The starting design is a 117-residue nanobody set against an HPr family phosphocarrier protein from Roseburia.

Target sequence: MYETVKVIRLSDMDEVKDFVRAAGGCDFDIDVKCDRTFIDAKSLLGMIGLGVKKNLQVCYGGKNENFENVVAKFAVA

Starting nanobody: QLQLVESGGGLVQAGGSLRLSCTASGSTYEMGWFRQGPGKEREFVASITLSSGRMYYVDSVKGRFTISRDNAKNTLYLQMNSLKSEDTAVYYCAAISIDDNGNTVHWGKGTRVTVSS

All structures and binding effects here are computed rather than measured, and may be mistaken. Residues are numbered sequentially along each chain, not by an antibody scheme.

The nanobody sits over a short target helix. Binder F34, I96 and V105 gather around target L45, while binder E30 hydrogen-bonds to target S43 and the backbone of L44 and L45. To one side, binder Y56 rests against target D40, and binder R54 forms a salt bridge with target D29.

## Step 1: G102D

The G102D variant should bind about as well as the starting design. In the binder's CDR3 loop, glycine grazes target L44, whereas aspartate makes a backbone hydrogen bond to target K17. The new bond brings no evident gain, so glycine stays.

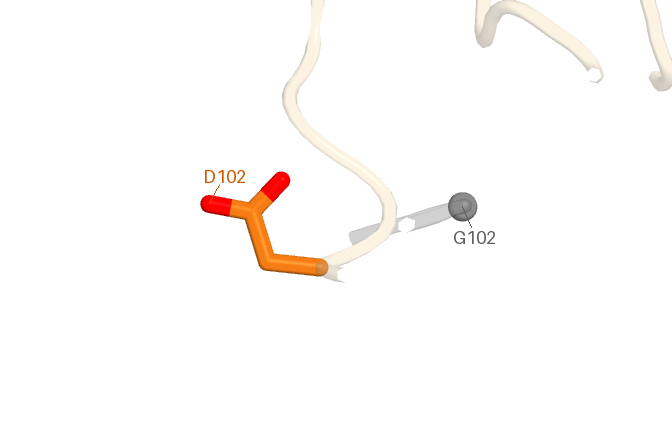
G102D, with the old binder laid onto the new pose, the old side chain gray and the new orange; target residues, blue elsewhere, are too distant to draw. The close-ups each come from a single predicted structure, whose polar contacts are dashed; the text follows the consensus of the predictions, so the two can differ.

## Step 2: M31Y

With M31Y, predicted binding holds steady. Both side chains, at the end of CDR1, only brush target L45, so the aromatic ring adds no real contact and is not kept.

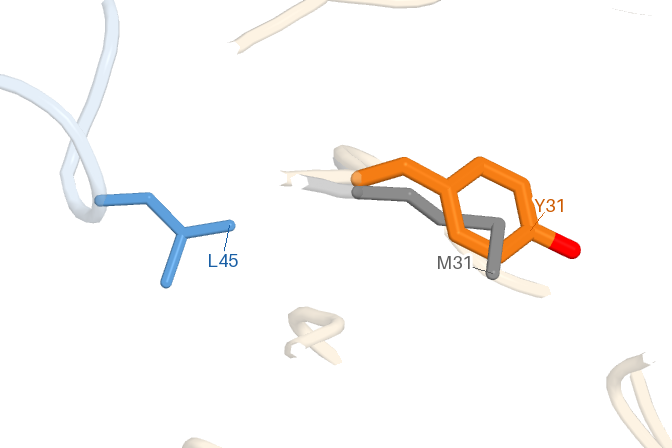
M31Y beside target L45.

## Step 3: N103F

N103F is likely an improvement. In CDR3, asparagine hardly reaches target K17, but phenylalanine lies against K17, V20, R21 and L44 and makes a backbone hydrogen bond to K17. The ring plausibly suits a patch formed by hydrophobic residues and the hydrocarbon stems of lysine and arginine.

Elsewhere, binder Y29 gains a hydrogen bond to the target K42 backbone, binder F34 reaches target I48, and binder V105 leaves target L45. This variant becomes the current lead.

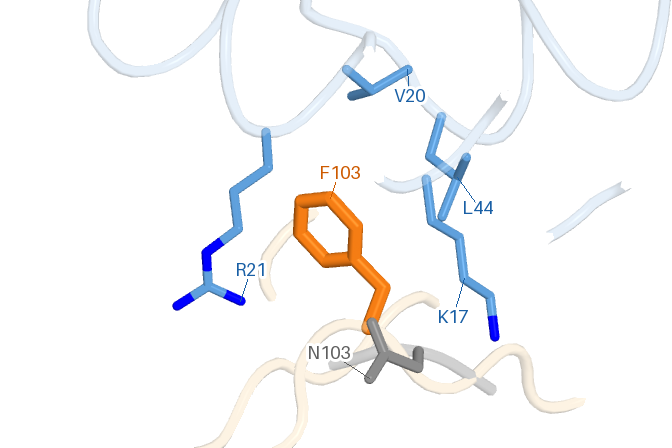
N103F with target K17, V20, R21 and L44.

## Step 4: R54K

Per the model, R54K probably lowers affinity. The CDR2 arginine both leans on target D29 and forms a salt bridge with it. Lysine bridges to target D29 and D40 but loses the packing. Arginine's broad, flat tip may fit here in a way that charge alone cannot replace, and it stays.

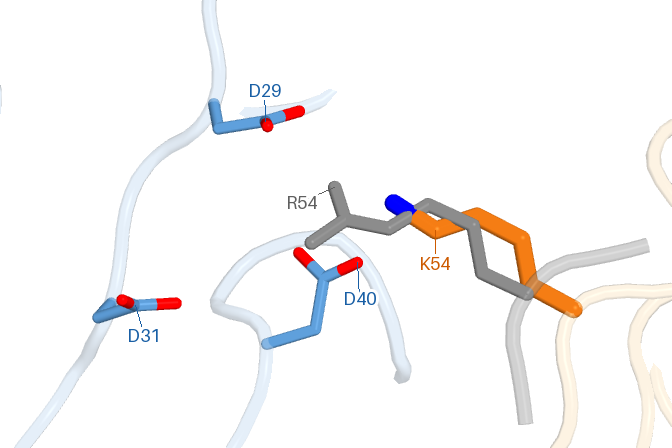
R54K with target D29, D31 and D40.

## Step 5: S97T

One would expect the S97T variant to bind about as tightly as the current lead. Neither residue at this CDR3 position keeps a contact with the target, and serine remains.

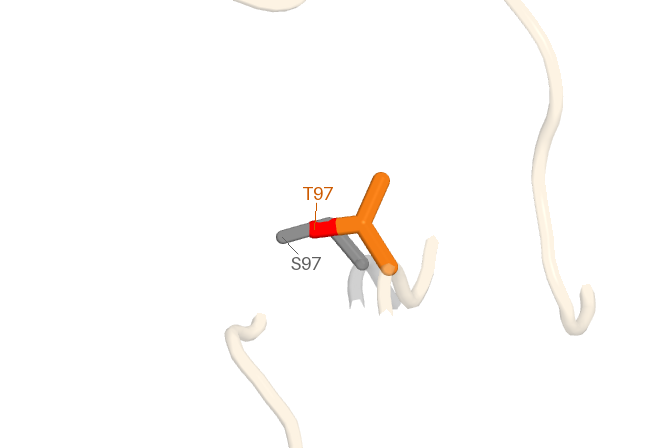
S97T, with no target residue near enough to draw.

## Step 6: Y56Q

By the model's reckoning, the Y56Q variant is a stronger binder than the current lead. Just past CDR2, tyrosine contacts target D40, while glutamine fits against both I39 and D40. A slimmer, flexible polar side chain may follow this target strand more easily.

Binder Y29 also settles against target K42, although binder R54 loses its packing and salt bridge with target D29. Y56Q is carried forward.

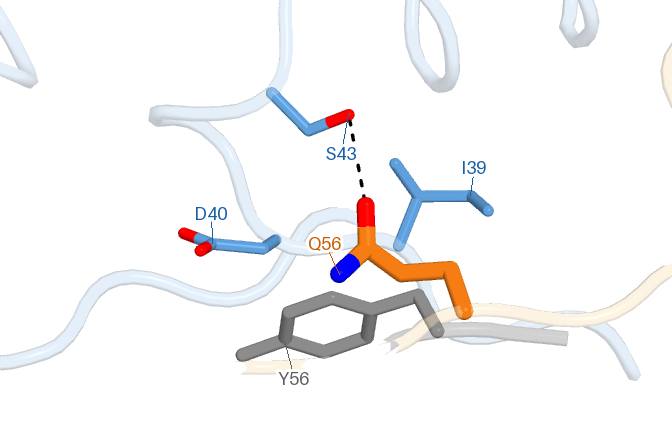
Y56Q with target I39, D40 and S43.

## Step 7: Y29D

The Y29D variant should match the current lead in binding. The CDR1 tyrosine touches target K42 and hydrogen-bonds to its backbone, while aspartate makes no lasting contact. Binder F44 picks up target I39, and binder Q56 lets go of target D40. The tyrosine's contacts seem dispensable or compensated, but the lead is unchanged.

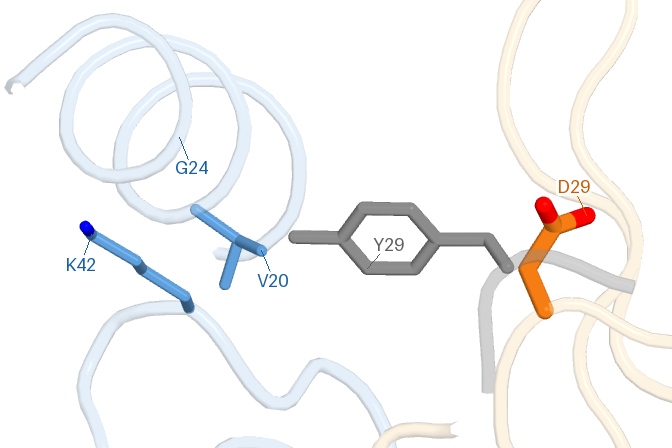
Y29D with target V20, G24 and K42.

## Step 8: E30Y

With E30Y, predicted binding weakens sharply. The CDR1 glutamate nestles against target S43 and L45, hydrogen-bonding to S43 and the backbone of L44 and L45. The tyrosine variant cannot be placed reliably, so its contacts are unknown.

A helix's first turn exposes backbone NH groups that suit a carboxylate. Glutamate probably caps the target helix in a way tyrosine cannot, and it is retained.

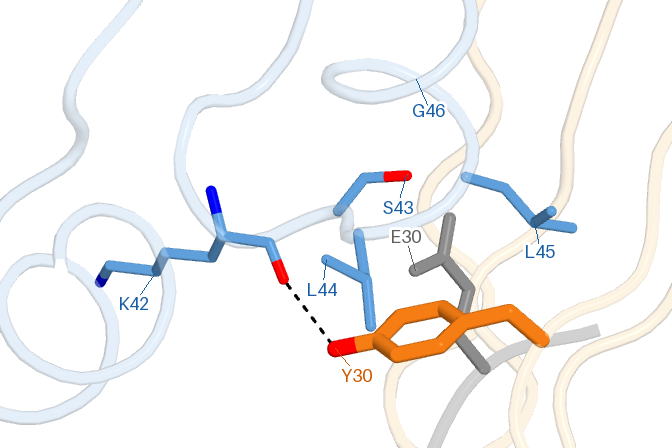
E30Y with target K42, S43, L44, L45 and G46.

## Step 9: G102F

G102F is likely a wash. Glycine now skims target R21, and phenylalanine finds no stable partner. Neighboring binder N101 gains a backbone hydrogen bond to R21 without apparent benefit, so the substitution is dropped.

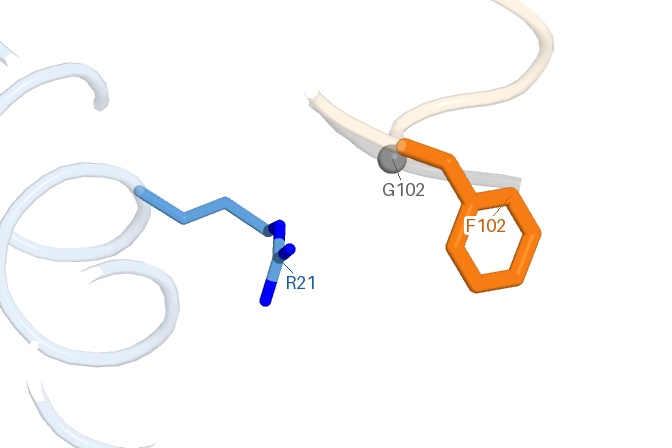
G102F near target R21.

## Step 10: S52K

Per the model, S52K probably leaves affinity unchanged. The CDR2 serine lightly touches target D40, while lysine brings its positive charge near target K42. Any repulsion seems small, perhaps because both side chains are flexible. Serine stays.

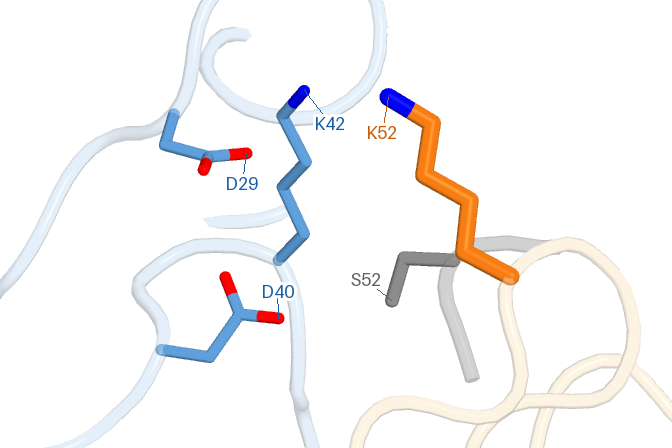
S52K with target D29, D40 and K42.

## Step 11: F103L

One would expect the F103L variant to bind about as tightly as the current lead. Leucine keeps the backbone hydrogen bond to target K17 and still covers V20, R21 and L44, though it no longer lies against K17. Contacts from binder F44 to target G49 and binder Q56 to target D40 also lapse. An aliphatic side chain appears sufficient here, but phenylalanine is kept.

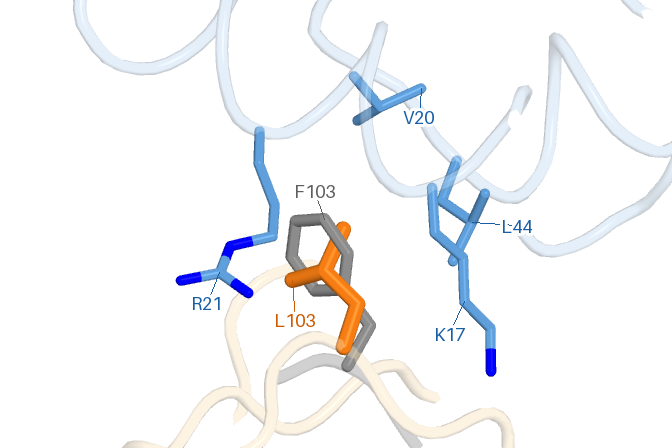
F103L with target K17, V20, R21 and L44.

## Step 12: D99S

By the model's reckoning, the D99S variant is as good a binder as the current lead. Either CDR3 residue only skirts target R21, suggesting that aspartate's opposite charge contributes little. The substitution is not adopted.

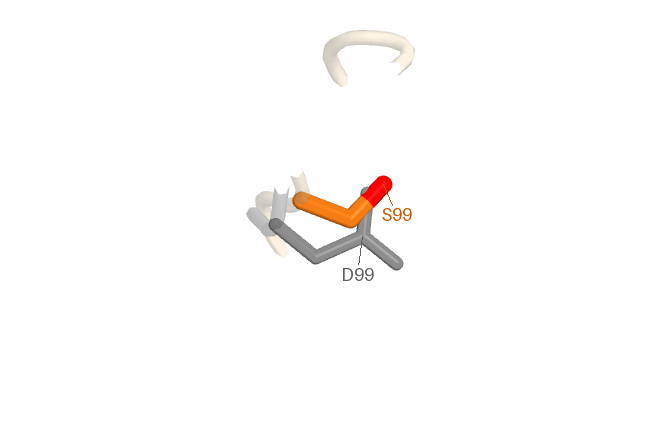
D99S, with no target residue close enough to show.

## Step 13: A94W

The A94W variant should bind far less tightly than the current lead. At the base of CDR3, both alanine and tryptophan contact target L45, and binder Q56 loses its contact with target D40.

These contacts do not explain so large a drop, since the same Q56 loss is tolerated in steps 7 and 11. The bulky indole may crowd the space around target L45. Alanine remains.

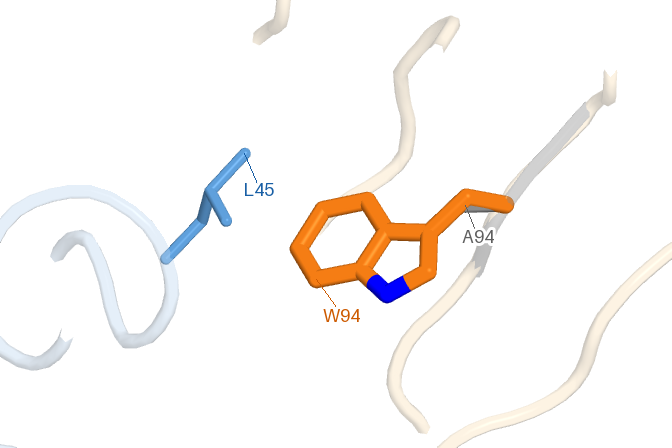
A94W beside target L45, with the old binder laid onto the new pose.

## Step 14: T49R

With T49R, predicted binding improves. The CDR2 threonine sits at the fringe of target D40, K42 and S43. Arginine forms a salt bridge with D40 and lies along K42, so its length and charge plausibly both help.

Binder R54 regains its salt bridge to target D29, and binder V105 meets target I48. In exchange, binder Y29 and F44 lose their packing against target K42 and G49 respectively, and binder S47 loses a hydrogen bond to target S43. T49R joins the current lead.

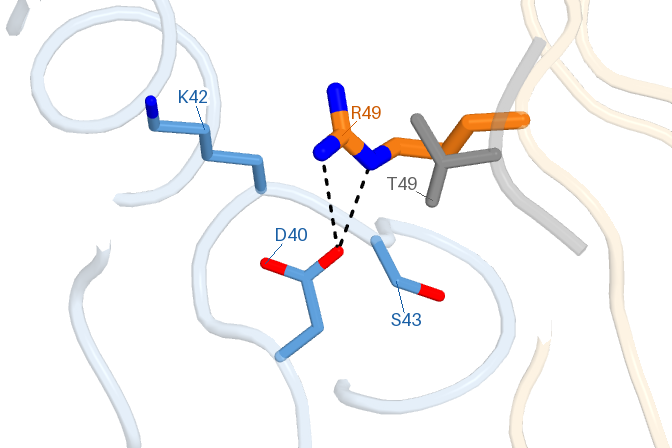
T49R with target D40, K42 and S43.

## Step 15: G102L

G102L likely makes no difference. Leucine, like glycine, scarcely meets target R21, and the backbone hydrogen bond from binder N101 to R21 again appears without a payoff. Glycine stays.

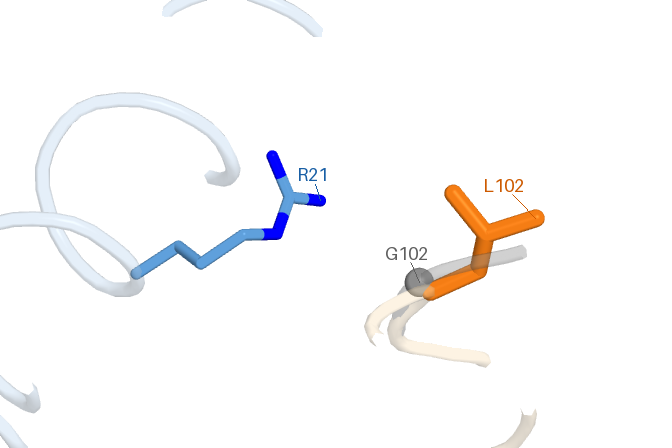
G102L near target R21.

## Step 16: F103L

Per the model, F103L, now alongside binder R49, probably does not alter affinity. Leucine again gives up packing against target K17 while preserving the backbone hydrogen bond and the contacts with V20, R21 and L44. This supports the reading that the patch does not require a ring. The lead keeps phenylalanine.

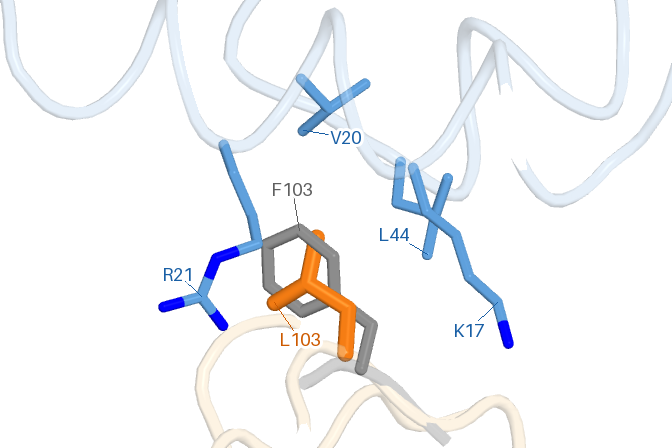
F103L among target K17, V20, R21 and L44.

## Step 17: G102A

One would expect the G102A variant to hold the target about as tightly as the current lead. Alanine's contact with target R21 is as marginal as glycine's, and binder N101 again gains its backbone hydrogen bond to R21. Side-chain identity seems to matter little here, and alanine is not kept.

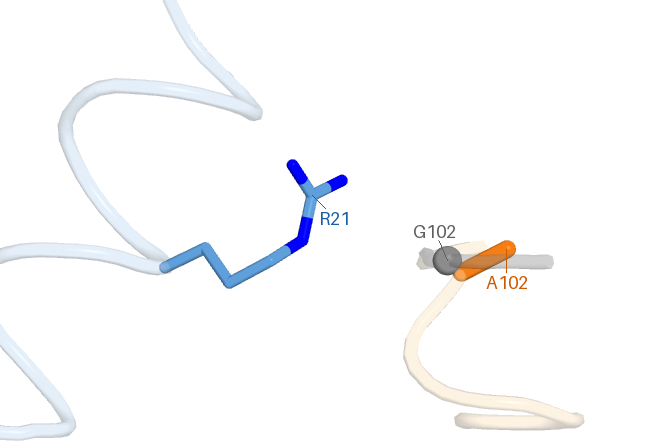
G102A near target R21.

## Step 18: V105A

By the model's reckoning, the V105A variant binds on a par with the current lead. Shortening this late CDR3 side chain removes its contact with target I48, which appears to be of minor importance. Valine stays.

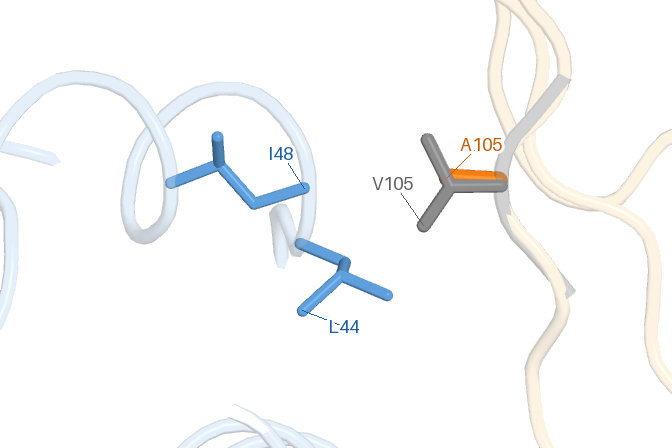
V105A with target L44 and I48.

## The resulting design

The best design overall is N103F+Y56Q+T49R. It is predicted to bind far better than the starting nanobody, and its interface is modelled with confidence.

Final nanobody: QLQLVESGGGLVQAGGSLRLSCTASGSTYEMGWFRQGPGKEREFVASIRLSSGRMQYVDSVKGRFTISRDNAKNTLYLQMNSLKSEDTAVYYCAAISIDDNGFTVHWGKGTRVTVSS

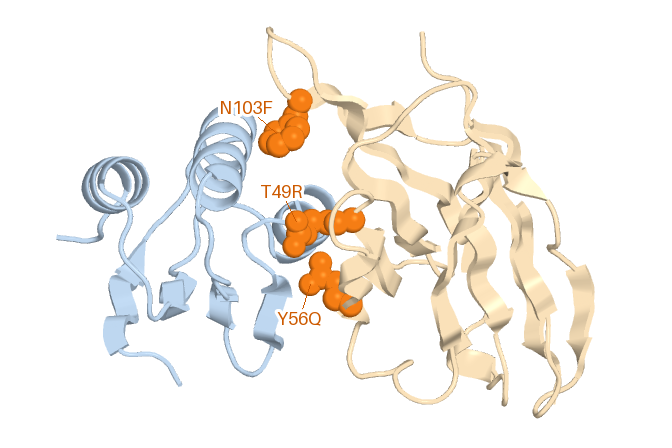
The whole final complex, with the target pale blue, the binder pale orange and the side chains that differ from the start as orange spheres.

## What this target wants

The predictions favor a close-fitting, largely hydrophobic cradle for target L45, built from binder F34, F44, S47, A94 and I96. Of these, only position 94 is varied, and small alanine is strongly preferred to tryptophan. Beside the cradle, they favor glutamate at binder position 30, hydrogen-bonding to the start of the target helix.

On one flank, the predictions favor a sizeable hydrophobic residue at binder position 103, either phenylalanine or leucine, against target V20, R21 and L44. On the acidic flank, they favor arginines at binder positions 49 and 54: in the final complex, the first pairs with target D40 and the second with target D29, D31 and D40. Glutamine suits binder position 56, where it touches target I39 and hydrogen-bonds to target S43 and the D40 backbone.

The changes to avoid, by these predictions, are large aromatics at binder positions 30 and 94 and, less severely, lysine at 54. The substitutions tried at binder positions 29, 31, 52, 97, 99, 102 and 105 leave predicted binding about the same, even where a contact is gained or lost.